Recognition of a salmon alphavirus macro domain by a nanobody

An arginine on an exposed strand marked the centre of this site on the macro domain of polyprotein P1234 from Alphavirus salmon subtype 1. All structures and effects on binding described here were computed, and none was tested by experiment.

Target sequence: APGYRVLNRNIITAEEEVLVNAANSNGRPGDGVCGALYGAFGDAFPNGAIGAGNAVLVRGLEATIIHAAGADFREVDEETGARQLRAAYRAAATLVTANGITSAAIPLLSTHIFSNGRNRLEQSFSALVEAFDTTECDVTIYCLANNMAARIQQLIDAHA

Starting nanobody: EVQLVESGGGLVQAGGSLRLSCAASGFTFSSLVLDWYRQAPGKQRVVVASIFPDGRTRYSNSVKGRFTISRDNAKNTVYLQMNSLKPEDTAVYYCAAGPFIIYVGEIFYWGQGTQVTVSS

Structure prediction before any mutation:
Amino acid sequence: APGYRVLNRNIITAEEEVLVNAANSNGRPGDGVCGALYGAFGDAFPNGAIGAGNAVLVRGLEATIIHAAGADFREVDEETGARQLRAAYRAAATLVTANGITSAAIPLLSTHIFSNGRNRLEQSFSALVEAFDTTECDVTIYCLANNMAARIQQLIDAHA
Amino acid sequence: EVQLVESGGGLVQAGGSLRLSCAASGFTFSSLVLDWYRQAPGKQRVVVASIFPDGRTRYSNSVKGRFTISRDNAKNTVYLQMNSLKPEDTAVYYCAAGPFIIYVGEIFYWGQGTQVTVSS
């Protein structure tokens, strides 16, 4: 069964087998997690569109990155966004399972700019565990805010 | 049928050397990224070294300067030369091969692993 933990740390320092990018649907560098990953690992980025609710694994020289395009709730209604968010996590989970990956560093998708100003931390965490519970991939959730890390730890503890 | 088979593992004293080999059958390496991973007891499996089709290489910080990855496309074989071995290098070593970009529904290939044990 997978383990879940949270680290209040920049994902670019992750040592997990794969890093997950909170990607936009066009596959181009963005802000936040995507910008940090691009700055550190630009050769691990795709050269084409990903599509909301999808993911692609890219092998760079310094990192292997799964680019998961979560829902942009600024662009879609709540029902559509919820489906896309679940689909993005499911696509990432499918990639780790199919490729024998046993550890992943993951940000919570759709919780920053794409959140449309709403607190989606619980929604995103639920979608993550729904997708990864059936994998053999240990998950470390990365974030940069102390209060967010504390809340994620509470969600991890309640899920166990 | 597609297979990756590792060989060359074994027991070695600290400070010693081993050379791992991984041979492919059923496909060719020439356009693929090739990797060595390792999984120590009770730890997550991590990448150790990678070699790209153009010959560029990558190493984890823990092995830089001690390990060398190389490929022989004519023999469909990837190698890991491991020098100055430490007890911390004890692990099952796996080779892997795959394209640069992997879409949902595609996989890259894994070997079955070969045990390396470094005694102090």
């Amino acid at each position: 069964a997978p383990g879940y933990r949270v680290l209040n740390r920049n994902i670019i320092t992750a040592e997990e087998e794969v890093l997950v990018n909170a990607a936009n649907s066009n596959g181009r560098p963005g802000d936040g997690v995507c910008g940090a990953l691009y700055g550190a690992f630009g050769d691990a980025f795709p050269n084409g569109a990903i599509g909301a609710g999808n993911a692609v694994l890219v092998r760079g020289l310094e990192a292997t990155i799964i680019h998961a395009a979560g829902a942009d709730f600024r662009e879609v209604d709540e029902e559509t966004g919820a489906r896309q968010l679940r689909a993005a996590y499911r696509a990432a989970a499918t990639l780790v399972t199919a490729n024998g990956i046993t550890s992943a560093a993951i940000p919570l998708l759709s919780t920053h700019i794409f959140s449309n100003g709403r607190n989606r931390l619980e929604q995103s965490f639920s979608a993550l565990v729904e997708a990864f519970d059936t994998t053999e991939c240990d998950v470390t959730i990365y974030c940069l805010a102390n209060n967010m890390a504390a809340r994620i730890q509470q969600l991890i503890d309640a899920h166990a | 049928e597609v297979q990756l088979v590792e060989s060359g593992g074994g027991l070695v004293q600290a400070g010693g050397s081993l050379r791992l080999s991984c041979a492919a059958s059923g496909f060719t390496f020439s356009s693929l990224v090739l990797d060595w991973y390792r999984q120590a007891p009770g730890k997550q499996r991590v990448v150790v070294a990678s070699i790209f089709p153009d010959g560029r290489t990558r190493y984890s910080n823990s092995v830089k300067g001690r390990f060398t990855i190389s490929r022989d496309n004519a023999k469909n074989t990837v190698y890991l030369q491991m020098n100055s071995l430490k007890p911390e290098d004890t692990a099952v070593y796996y080779c892997a091969a795959g394209p640069f970009i992997i879409y949902v529904g595609e996989i890259f290939y894994w070997g079955q692993g070969t045990q390396v044990t470094v005694s102090s």

Numbering is sequential along each chain and follows no antibody scheme. In the starting model that arginine, target Arg59, formed a salt bridge with binder Asp35 and lay against binder Val33, Phe52 and Phe100. The nanobody's CDR3 loop ran alongside the strand, pairing its backbone with target Leu57 and Arg59. Each variant was built on and compared with the reference, the best design up to that point.

Modelling p.Arg58Lys, in CDR2, suggested poorer binding, and the starting design remained the reference. The arginine had rested on target Leu61 and Glu62, hydrogen-bonding to their backbones and forming a salt bridge with Glu62. Lysine retains the charge but lacks the broad, flat guanidinium group. This variant could not be placed reliably on the target, so the cause remained uncertain.

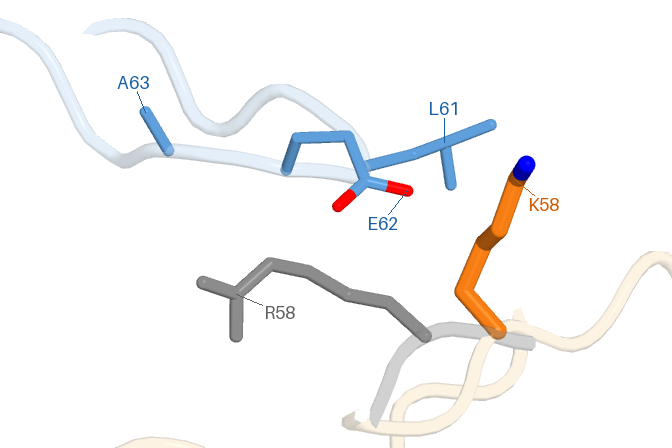
Mutation p.Arg58Lys, with the old side chain in gray, the new one in orange, and target Leu61, Glu62 and Ala63 in blue. Here and below, any dashes link polar atoms that lie close in one sampled model; the text goes by what most predictions agree on, which may be fewer bonds.

With p.Leu32Tyr, in CDR1, predicted engagement was slightly reduced, and leucine was retained. Neither side chain made a lasting contact with the target. Elsewhere, binder Arg56 gained a salt bridge with target Asp43 while binder Val104 left target Ala91, so any effect was presumably indirect.

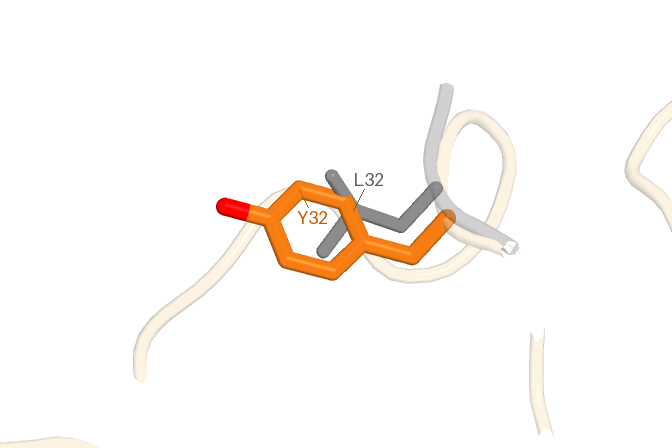
Mutation p.Leu32Tyr, with no target residue near enough to be drawn.

The CDR3 variant p.Phe100Gln was predicted to be a better binder and became the reference. Phenylalanine had lain against target Val58 and Arg59. Glutamine gave up the Val58 contact but kept the backbone pairing, and its side chain hydrogen-bonded to the backbones of target Asp43 and Arg59. The backbone of binder Gly98 also gained a bond to Arg59. An amide probably suited these polar backbone groups better than a nonpolar ring.

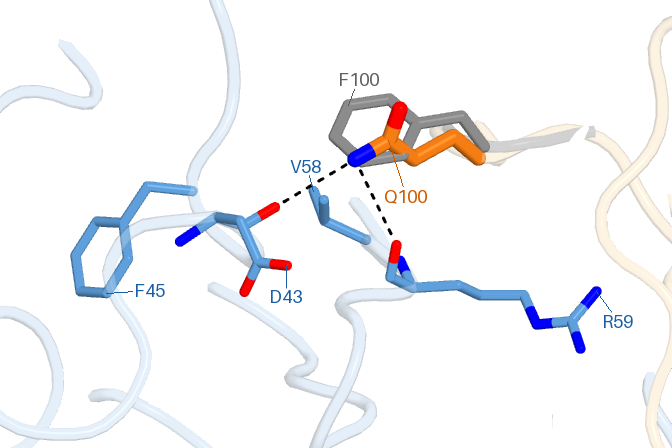
Mutation p.Phe100Gln beside target Asp43, Phe45, Val58 and Arg59.

Under p.Leu34Met + p.Ile102Thr, computed affinity hardly moved, and the pair was not kept. In CDR1, Leu34 had only grazed target Arg59, and methionine found no stable contact. In CDR3, threonine preserved the backbone pairing with target Leu57 but lost isoleucine's packing there. Binder Tyr37 gained contacts with target Asn99 and Gly100, although the contributions of the two mutations could not be separated here.

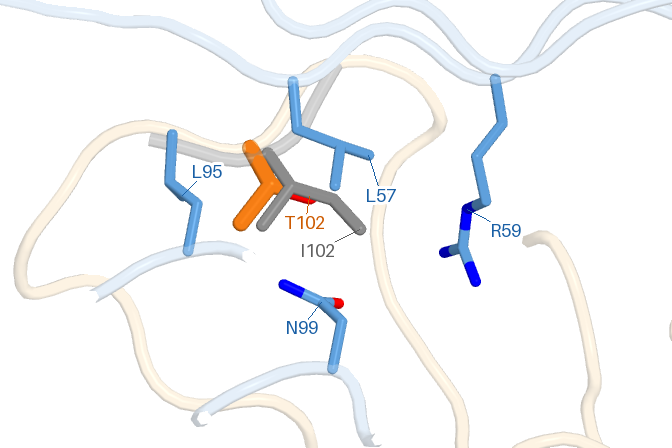
Mutation p.Ile102Thr beside target Leu57, Arg59, Leu95 and Asn99.

The predicted outcome of p.Ile107Lys, in CDR3, was essentially no change, and the reference stood. Isoleucine had just brushed Ala98 and Asn99 on a target helix, whereas the longer lysine settled against both. The bond from binder Gly98 to target Arg59 disappeared, which may have offset the added packing.

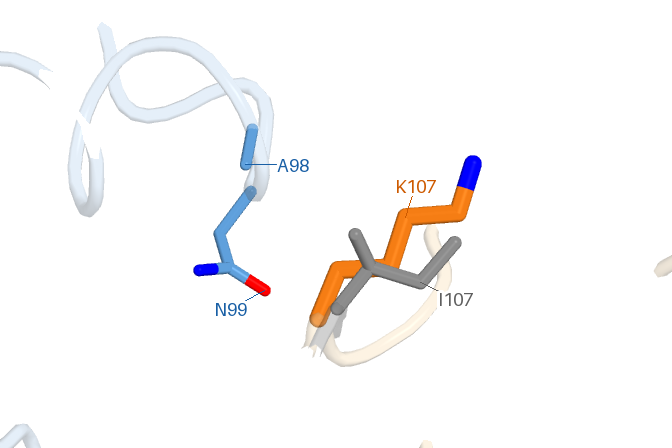
Mutation p.Ile107Lys beside target Ala98 and Asn99.

Modelling p.Gly98Tyr, in CDR3, suggested that binding was probably poorer, and glycine was retained. Glycine had bonded to target Arg59 through its backbone, while tyrosine used its side chain both to bond to the arginine and to lie against it. Binder Phe108 lost contact with Arg59, and binder Val104 with target Ala91, so the added bulk may have disturbed the loop.

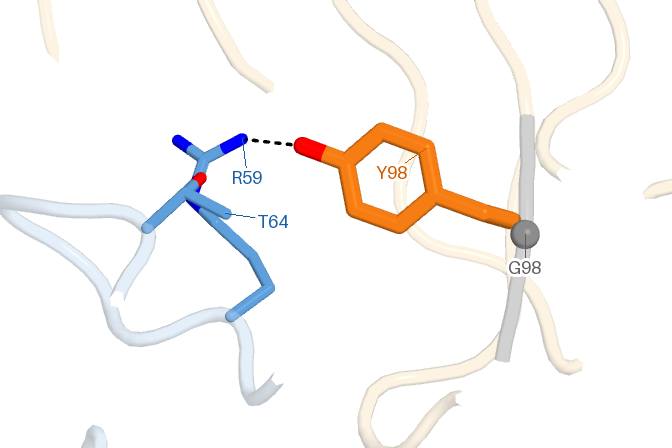
Mutation p.Gly98Tyr beside target Arg59 and Thr64.

With p.Gln100Tyr, predicted engagement was reduced, and glutamine stayed. Tyrosine hydrogen-bonded to the backbones of target Asp43 and Phe45 and restored packing against target Val58. It lacked glutamine's side-chain bond to the backbone of target Arg59, suggesting that this bond mattered more than the contacts a ring could offer.

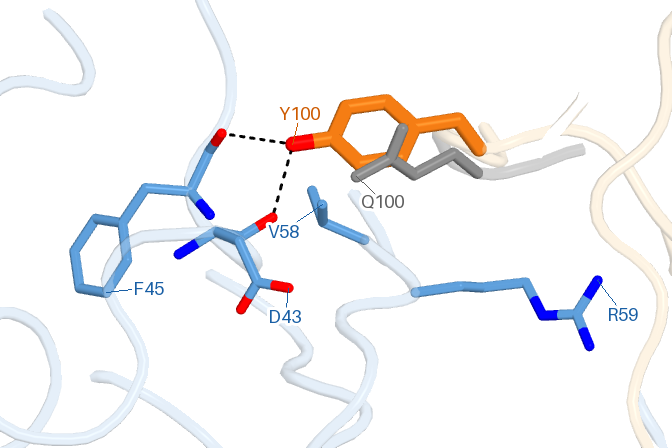
Mutation p.Gln100Tyr beside target Asp43, Phe45, Val58 and Arg59.

The variant carrying p.Ile102Thr alone was predicted to be a slightly worse binder and was set aside. Threonine, branched like isoleucine but smaller and more polar, here kept both the backbone pairing and the packing with target Leu57. Binder Gln100 lost its bond to target Asp43, a possible source of the small cost.

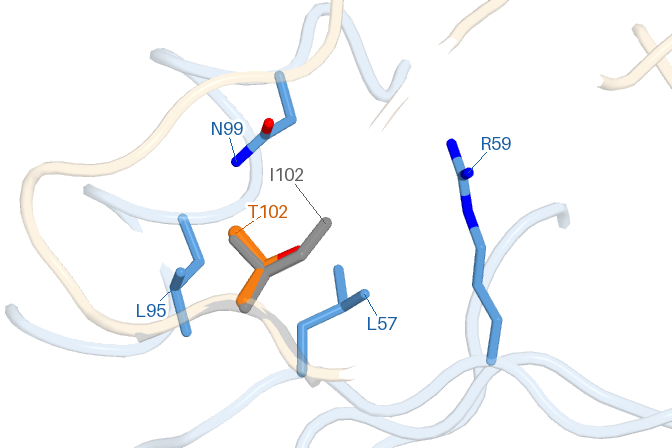
The single mutation p.Ile102Thr beside target Leu57, Arg59, Leu95 and Asn99.

Under p.Tyr103Val, in CDR3, computed affinity moved downward, and tyrosine was retained. Its ring had covered target Val56, whereas valine scarcely reached that residue or target Leu95. Binder Gln100 also lost its bond to target Asp43. Hydrophobic character alone seemed insufficient here without the reach of a larger side chain.

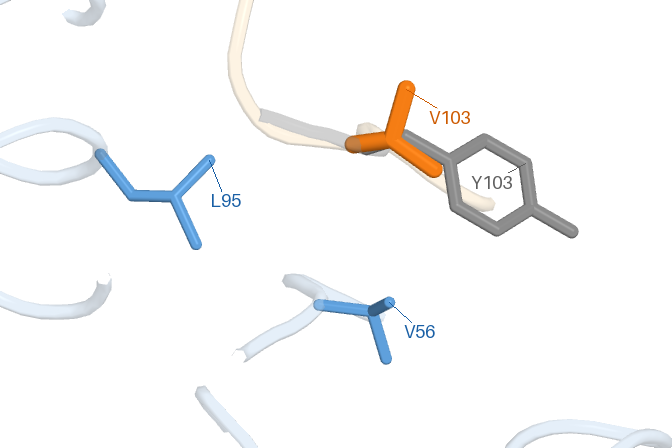
Mutation p.Tyr103Val beside target Val56 and Leu95.

The predicted outcome of p.Phe108Lys, in CDR3, was no appreciable change, and the reference stood. Phenylalanine had touched target Arg59 and Asn99. Lysine stayed against Asn99 but lost the backbone bond to it and brought a positive charge near Arg59. New hydrogen bonds from binder Ser50 to target Arg59, and from binder Arg58 to the backbones of target Leu61 and Glu62, may have compensated.

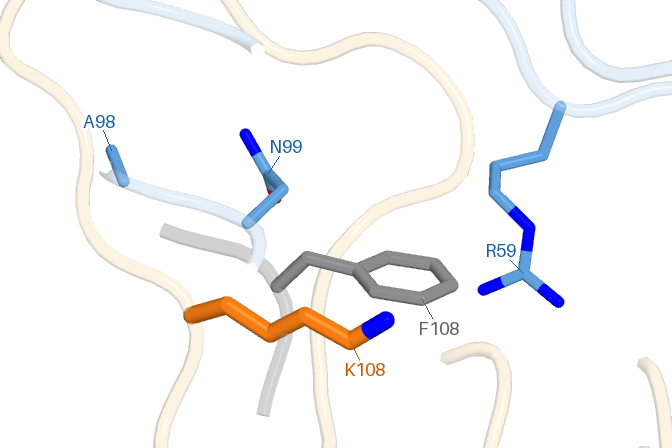
Mutation p.Phe108Lys beside target Arg59, Ala98 and Asn99.

Modelling p.Ile102Thr + p.Ile107Tyr suggested slightly better binding, and both mutations joined Gln100 in the reference. Threonine kept the contacts with target Leu57, and tyrosine only skimmed target Asn99. Binder Tyr37 gained contact with target Glu17 and binder Arg58 bonded to the backbone of target Leu61, while Gln100 released target Asp43. Because threonine alone had been slightly unfavorable in the same background, tyrosine probably supplied the benefit, although its own contacts did not show how.

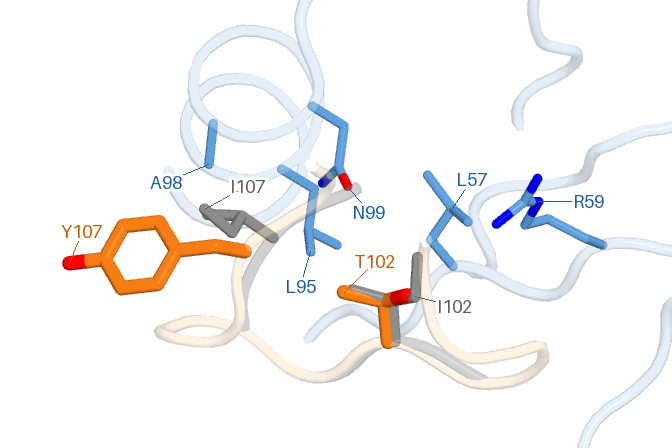
Mutations p.Ile102Thr + p.Ile107Tyr beside target Leu57, Arg59, Leu95, Ala98 and Asn99.

With p.Gln100Tyr in this new background, predicted engagement was reduced, and the mutation was discarded. Tyrosine again reached the backbones of target Asp43 and Phe45 and lay against target Val58, but lost glutamine's side-chain bond to target Arg59. Binder residues 33, 52 and 100 all ceased to pack against that arginine, suggesting a looser enclosure.

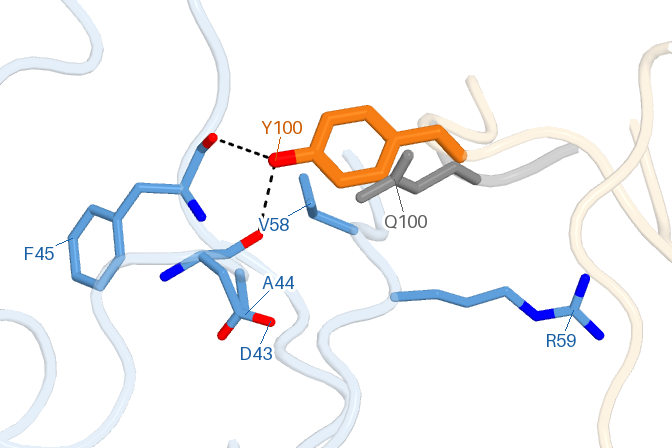
Mutation p.Gln100Tyr beside target Asp43, Ala44, Phe45, Val58 and Arg59.

The p.Gln100Met variant was predicted to be a worse binder, leaving the reference unchanged. Methionine kept only the backbone pairing with target Arg59, losing both the side-chain bond and the packing. Since it resembles glutamine in size and flexibility, the comparison pointed to the amide as the useful feature.

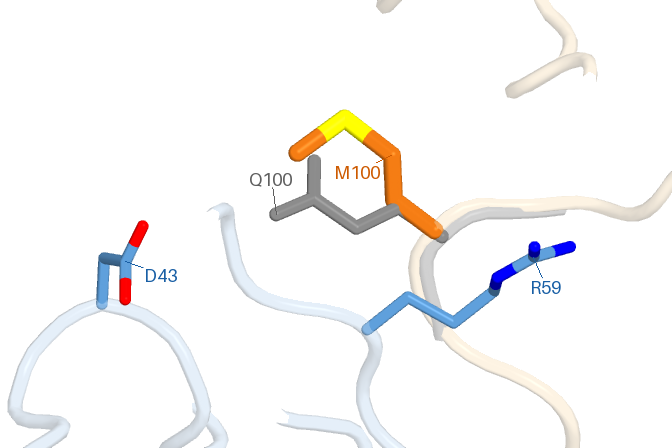
Mutation p.Gln100Met beside target Asp43 and Arg59.

Under p.Arg58Tyr, computed affinity stayed about level, and arginine was retained. Tyrosine remained against target Leu61 but lost contact with target Glu62 and the bonds to the backbones of target Gly60 and Leu61. Binder Arg56 gained a salt bridge with target Asp43. Taken with the earlier lysine variant, this suggested that a flat group over Leu61 might matter more than charge, although the backgrounds differed.

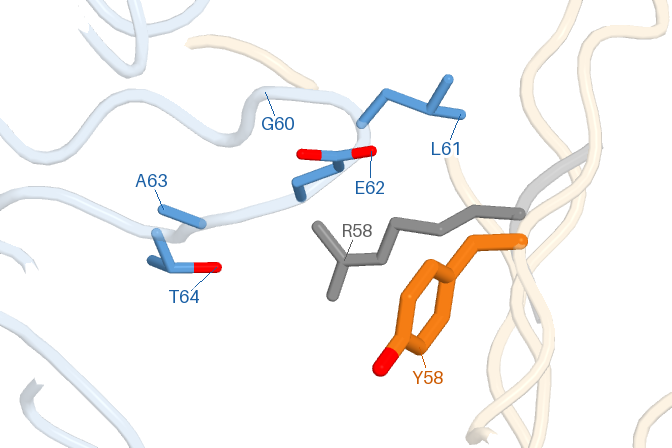
Mutation p.Arg58Tyr beside target Gly60, Leu61, Glu62, Ala63 and Thr64.

The predicted outcome of p.Phe108Lys, now next to binder Tyr107, was a slight improvement, and it was carried forward. Lysine gave up phenylalanine's contacts with target Arg59 and Asn99 and again placed like charges close together. This time its backbone paired with that of target Ala98, and binder Arg56 formed a salt bridge with target Asp43. These gains may have narrowly outweighed the losses, and the earlier neutral result implied a dependence on neighboring residues.

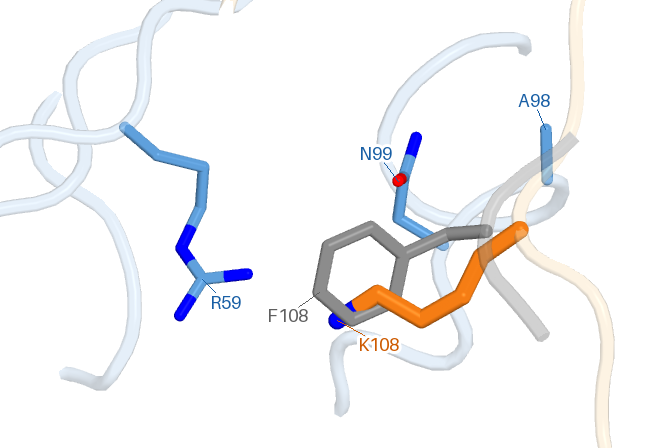
Mutation p.Phe108Lys beside target Arg59, Ala98 and Asn99.

The best design overall thus carried p.Phe100Gln + p.Ile102Thr + p.Ile107Tyr + p.Phe108Lys, all in CDR3. It was predicted to bind far better than the starting nanobody, with moderate confidence in the modelled interface.

Final nanobody: EVQLVESGGGLVQAGGSLRLSCAASGFTFSSLVLDWYRQAPGKQRVVVASIFPDGRTRYSNSVKGRFTISRDNAKNTVYLQMNSLKPEDTAVYYCAAGPQITYVGEYKYWGQGTQVTVSS

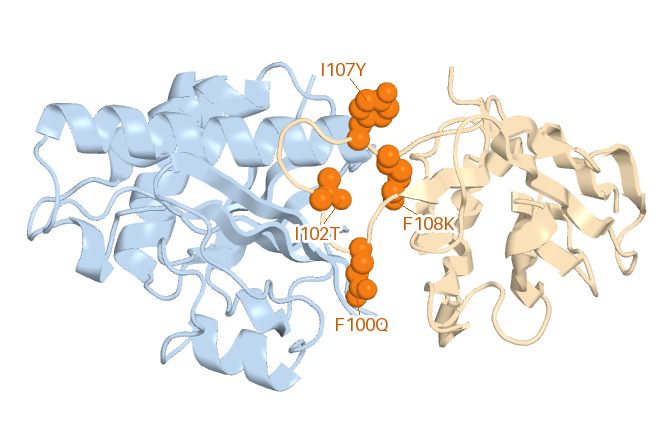
The whole final complex, with the target in pale blue, the binder in pale orange, and the side chains that differ from the start as orange spheres.

The predictions favored a binder that enclosed target Arg59, using its own Asp35 for charge pairing, Ser50 for a hydrogen bond, and Val33 and Phe52 for packing. Binder positions 100 and 102 paired with the target strand through their backbones. The clearest preference was for glutamine at 100, whose amide also reached the Arg59 backbone. Binder position 103 favored a large side chain over target Val56, while binder Ile101 and Val104 supplied further nonpolar contacts. At binder position 58, either arginine or tyrosine could cover target Leu61.

Binder Thr102, Tyr107 and Lys108 brought small predicted gains in combination and were best regarded as specific to that setting. The models disfavored phenylalanine, tyrosine or methionine at binder position 100, valine at 103, lysine at 58, probably tyrosine at 98 and, mildly, tyrosine at 32. Added contacts alone were a poor guide to predicted binding, especially when they came at the expense of those around target Arg59.